User: The target is the exosporium leader peptide from Paenibacillus, or possibly one domain of it: MTTQFLDSRLSLNNTSSSGTEPLTTTPTLYGDIGLQTVNAIGTPNVNDVRIQLWGMVGVFRSAANTVDIFVERGGTGVFGTGTLIFSLNIELSAGPGHRDLTFVTGDFPPLADVVTGQIRYSTYLSINDPSPVILSGPVTFIGSASAGTS

The starting design is a 78-residue minibinder: GRFLLDLTLEEVRQFRRFVDRNGRALMRRKDGKIKSDSYYIGRDADGRWVYDDAPAAGISSEEMRALLRRFKAELRAQ

Where does it sit?

Expert: A binder loop, including I34 through Y40, lies along the target's strands around R9 to N13 and L29 to Q36. The binder's first helix reaches target R9, V38 and I41, and its own strands meet target T116 and G117. All structures and binding effects here are computed, with no experimental test. Each variant is compared with the parent, the best design so far.

User: What happens with D20Q, D37S and Y40P?

Expert: The variant comes out far behind in the prediction, with no reliable placement. In the parent, D20 forms a salt bridge with target R9, D37 hydrogen-bonds to the target's L10 backbone, and Y40 rests on target I33, G34, Q118 and R120. Any of these changes could be responsible.

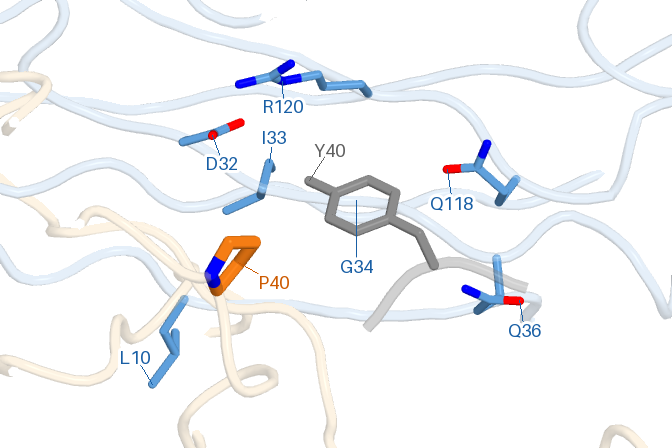
Y40P overlaid on the parent's pose near target I33 and R120, with the old side chain gray, the new orange and target residues blue. Throughout, dashed lines are the polar contacts of just the one model drawn; only those that persist from model to model count as bonds in the text.

User: And V12I with Y40I?

Expert: They are predicted to diminish binding. Binder position 12 only grazes target V38 either way, but I40 keeps just target Q118 of tyrosine's partners. Isoleucine probably covers this surface less well than a broad ring.

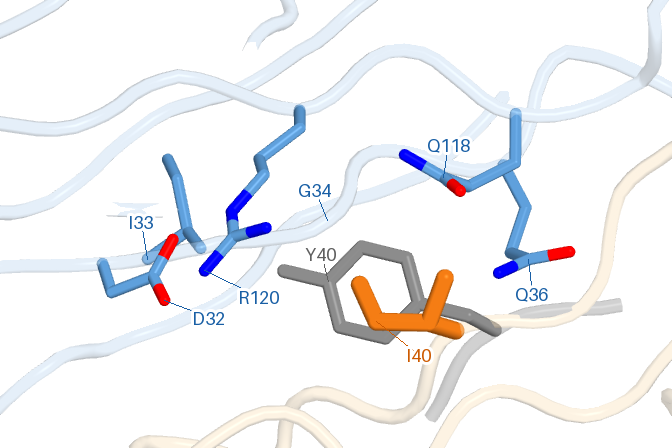
Y40I beside target I33, G34, Q118 and R120.

User: What about R13D, R16Y and P55K?

Expert: Predicted binding drops sharply, and the model cannot settle on a pose. The parent's R13 hydrogen-bonds to the target's I41 backbone, which a short aspartate probably cannot do. R16's salt bridge with target D7 is also at stake, whereas P55 had little contact.

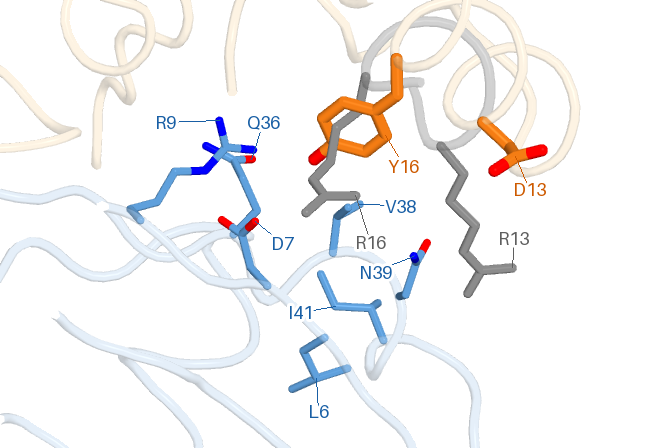
R13D and R16Y overlaid on the parent's pose near target D7, V38 and I41.

User: R16P and R24K?

Expert: This pair falls far behind in the prediction, leaving the placement uncertain. Lysine preserves binder position 24's positive charge near target R9. Proline cannot pair with target D7 and may distort the binder's helix.

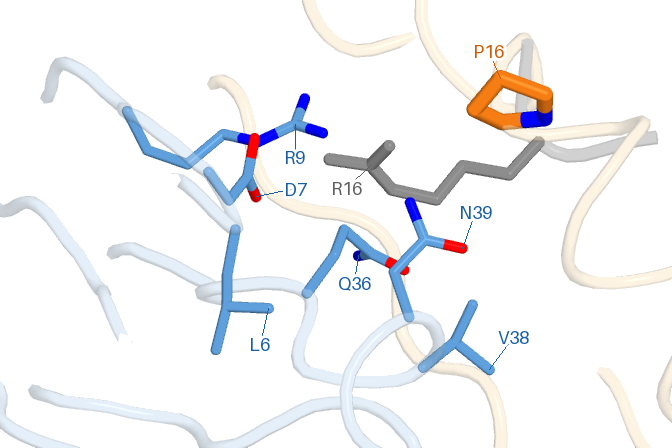
R16P near target D7, R9 and Q36.

User: How do M27F, I34W and W49T fare?

Expert: They come out behind in the prediction. W34 adds a hydrogen bond to target S11, and binder position 27 stays off the interface. T49 gives up tryptophan's packing against target V38, I41 and G117, plausibly the larger effect.

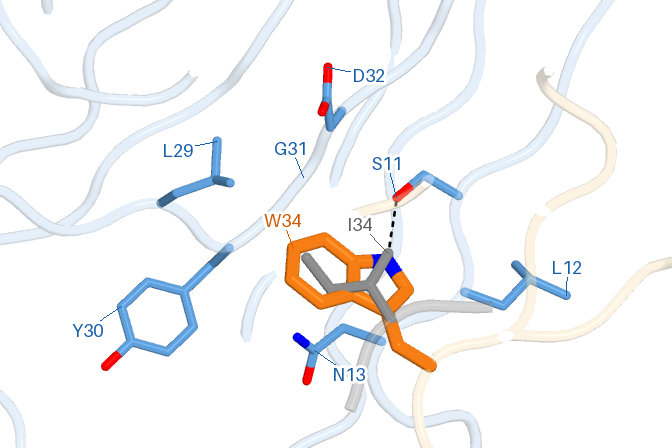
I34W among target S11, N13, L29 and Y30.

User: Y40W with G42R?

Expert: These are predicted to boost binding, and the variant becomes the parent. W40 spreads across target D32, I33, G34 and R120, while position 42 still only brushes the target. The larger ring is the likelier contributor, though neither change appears alone. Binder R16 also shifts from target D7 toward V38 and G117.

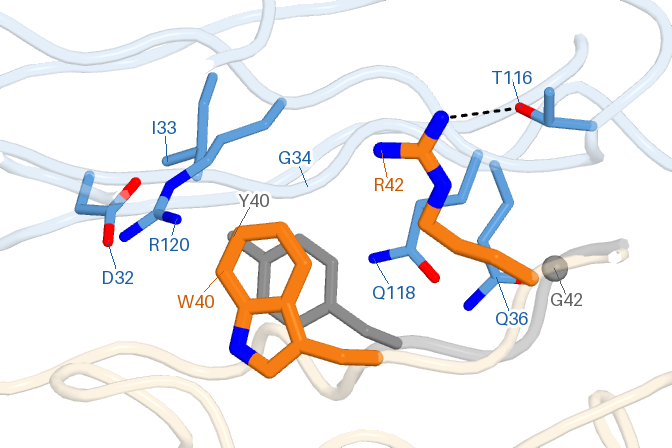
Y40W and G42R near target D32, I33, T116 and R120.

User: From there, D20N, R29N and R43E?

Expert: The prediction puts them far behind. Neutral N20 loses the salt bridge with target R9, and E43 loses both packing and backbone pairing with target T116. Binder position 29 has no lasting contact either way.

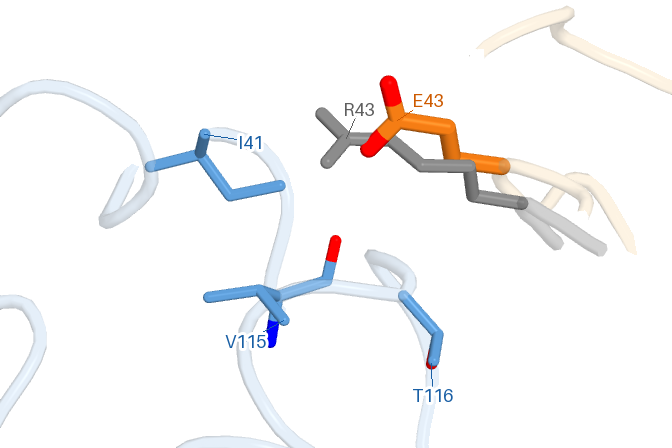
R43E near target V115 and T116.

User: R16K, D37L and R42I?

Expert: A large loss of binding is predicted, with no dependable pose. Leucine cannot reproduce D37's side-chain hydrogen bond to the target's L10 backbone, and lysine may miss R16's bond to target G117. Their effects cannot be separated from that of R42I.

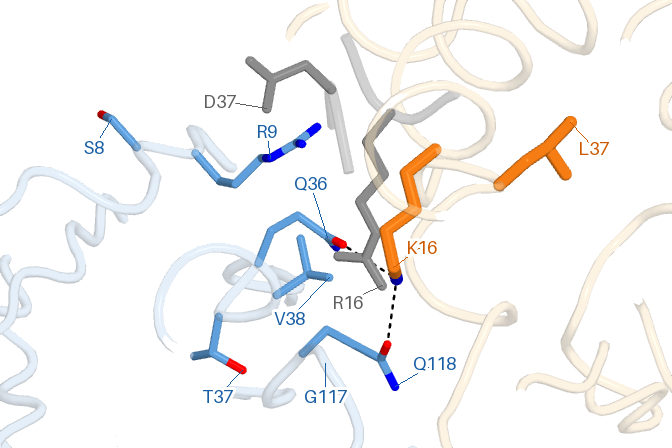
R16K and D37L near target R9, Q36 and G117.

User: What do D20V and I34L do?

Expert: They are predicted to diminish binding greatly. L34 packs more fully than isoleucine, against target N13, L29, Y30 and G31, but V20 abandons target R9. The extra packing apparently cannot replace that charge pair.

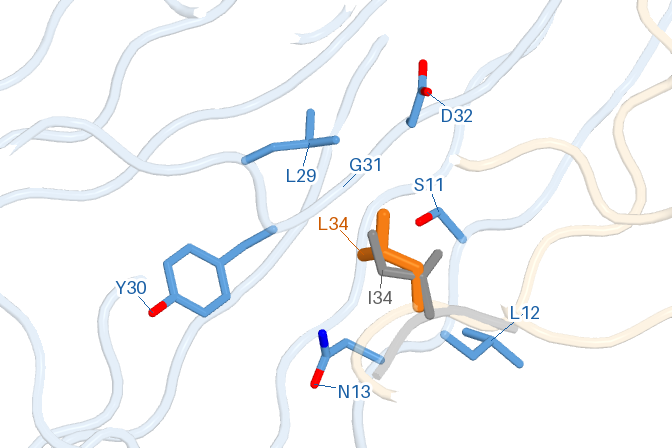
I34L beside target N13, L29, Y30 and G31.

User: D37Q and I41Q?

Expert: This variant lands far behind in the prediction. Q37 bonds to target R9 and L10 through its backbone but lacks aspartate's side-chain bond to L10. Binder Q41 also loses a backbone hydrogen bond to target Q118, so either change could matter.

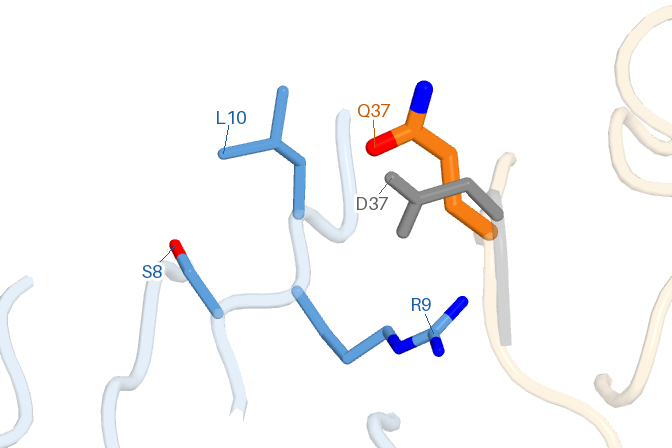
D37Q beside target R9 and L10.

User: R16F with R42T?

Expert: Predicted binding is about level, so the parent stays. F16 still rests on target Q36 and V38 without arginine's hydrogen bond to target G117, suggesting that bond is dispensable. T42, like arginine, makes only glancing contact.

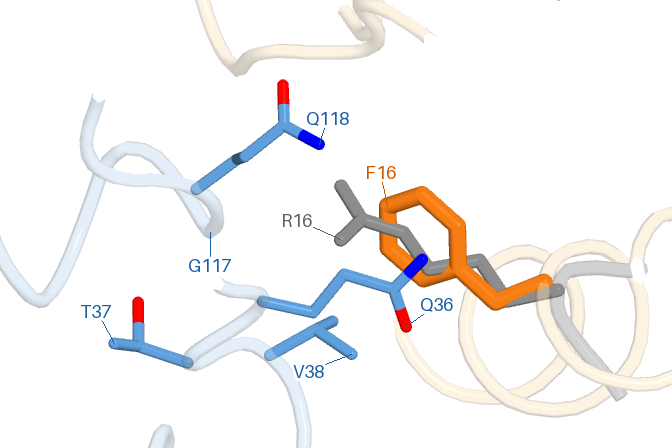
R16F against target Q36 and V38.

User: D20Y and K33E?

Expert: Together they come out far behind in the prediction. Y20 loses the pairing with target R9. E33 loses lysine's light contact with target L12, N13 and E21, perhaps because the two glutamates repel.

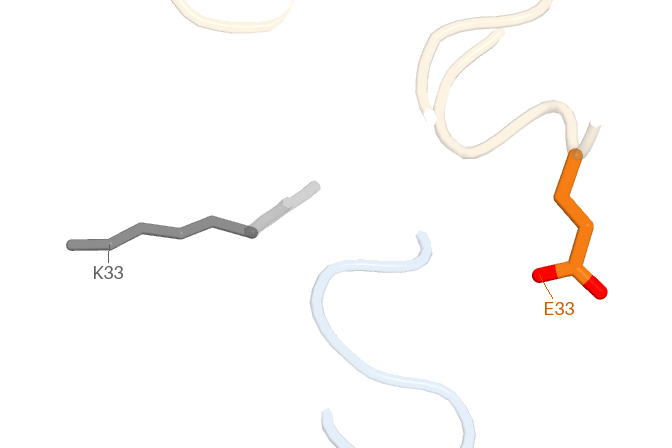
K33E with the parent overlaid on the new pose and no target residue close enough to draw.

User: How about D20S, I34M and S36F?

Expert: Binding is predicted to fall steeply. The salt bridge to target R9 goes again, and M34 packs only on target N13. F36 leans on target S11 but has no hydroxyl for serine's bond to the target's L10 backbone.

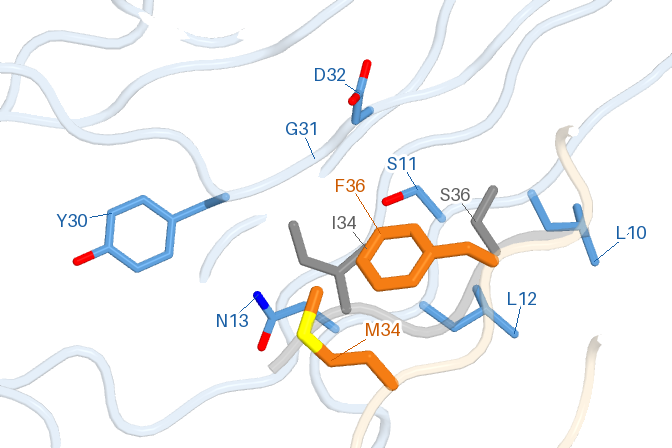
I34M and S36F near target L10, S11 and N13.

User: R16L and I34V?

Expert: The prediction is essentially unchanged, and neither is kept. L16 maintains packing on target Q36 and V38, again suggesting that a nonpolar side chain can serve here. V34 settles against target L12 and N13, which isoleucine only skimmed.

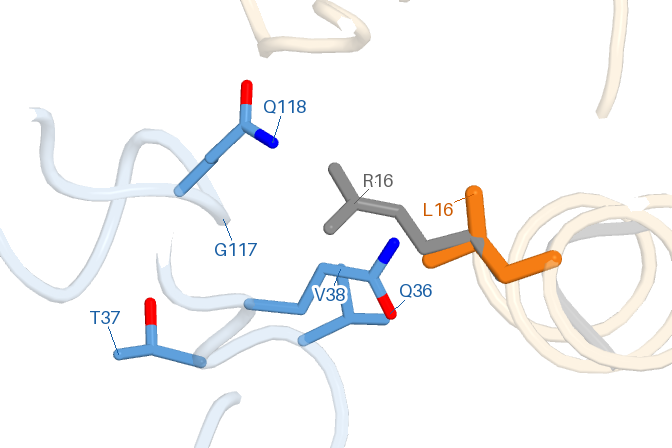
R16L against target Q36 and V38.

User: R13P with K33L?

Expert: They trail far behind in the prediction, and no convincing pose emerges. Proline removes the arginine that reaches target V38 and I41 and may disrupt the helix. L33 also removes a positive charge near target E21.

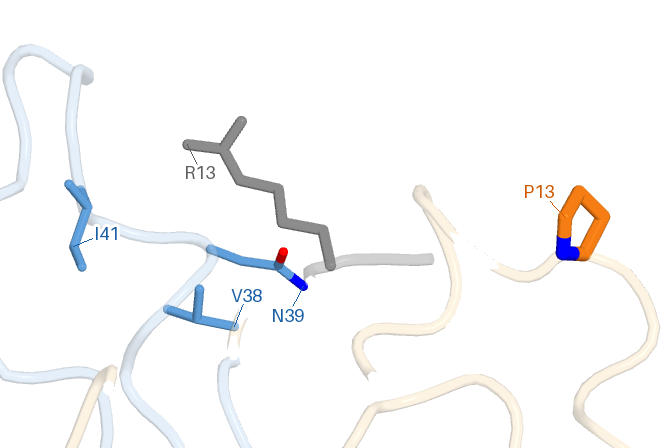
R13P overlaid on the parent's pose near target V38, N39 and I41.

User: D20N and A56E?

Expert: These are predicted to diminish binding substantially. N20 hydrogen-bonds to target R9, but a neutral amide seems a poor substitute for the salt bridge. Binder position 56 has no steady contact before or after, though its new charge may contribute.

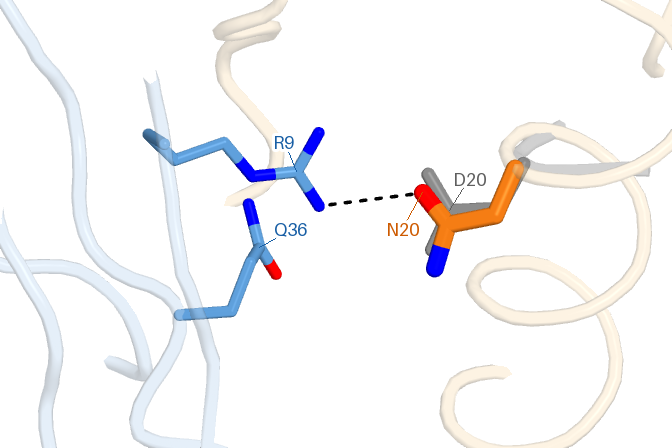
D20N near target R9 and Q36.

User: K35R, Y39K and R43F?

Expert: The variant comes out well behind in the prediction, by a large margin. R35 and F43 keep their backbone pairing with target L12 and T116, respectively. K39 gives up tyrosine's contacts with target Q36 and Q118 and brings a positive charge beside target R9, making it the likeliest cause.

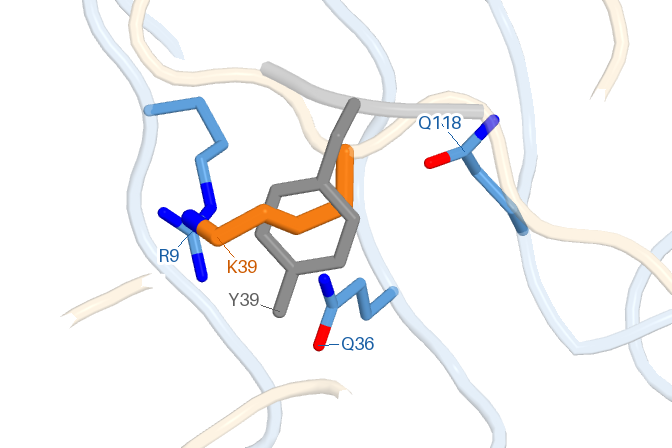
Y39K near target R9, Q36 and Q118.

User: Q14L, D31N and K35R?

Expert: This variant comes out ahead in the prediction and becomes the parent. Binder positions 14 and 31 stay off the target, and R35 keeps the backbone bond to target L12, so their own contacts don't explain the gain. Nearby, binder K33 gains a salt bridge with target E21, while I34 and S36 add packing on target G31 and S11, perhaps reflecting a better-seated loop.

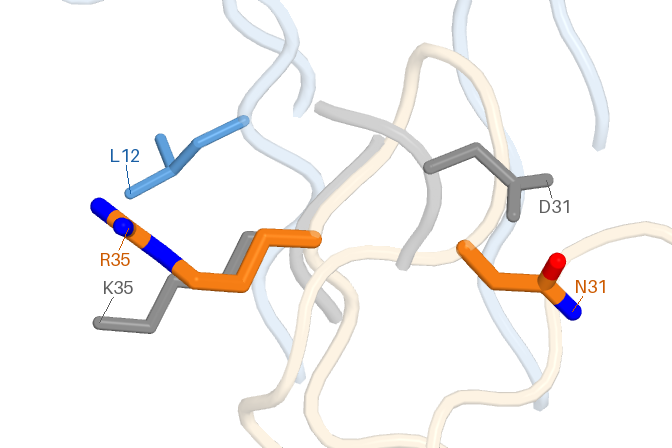
K35R and D31N with target L12.

User: Which design is best overall, and what does this target want?

Expert: The best carries Q14L, D31N, K35R, Y40W and G42R: GRFLLDLTLEEVRLFRRFVDRNGRALMRRKNGKIRSDSYWIRRDADGRWVYDDAPAAGISSEEMRALLRRFKAELRAQ

It comes out far ahead of the start in the prediction, with a confidently modeled interface.

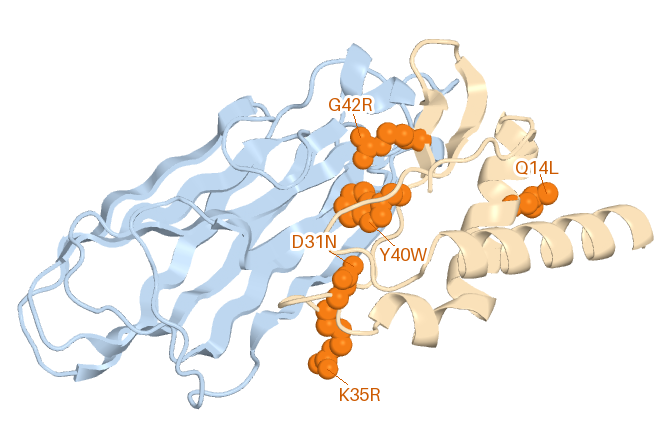
The final complex, with the target pale blue, the binder pale orange and side chains that differ from the start as orange spheres.

The predictions favor a binder loop hydrogen-bonded along target R9 to N13, with small polar side chains at binder S36 and D37. They favor an acid at binder position 20 facing target R9: every variant replacing it falls far behind, though always alongside other changes. Binder K33 complements target E21, and R13 reaches the target's I41 backbone.

Aromatics supply much of the modeled packing: binder Y39 on target R9 and Q36, W40 over target D32 to G34 and R120, and W49 on target V38 and I41. Binder I41 and R43 add backbone bonds to target Q118 and T116. Binder position 16 tolerates leucine or phenylalanine, and 34 accepts valine.

The predictions argue against prolines in the contacting helix, smaller side chains at binder positions 40 and 49, a positive charge at 39, and acids at 13, 33 or 43, each inferred from variants with several changes.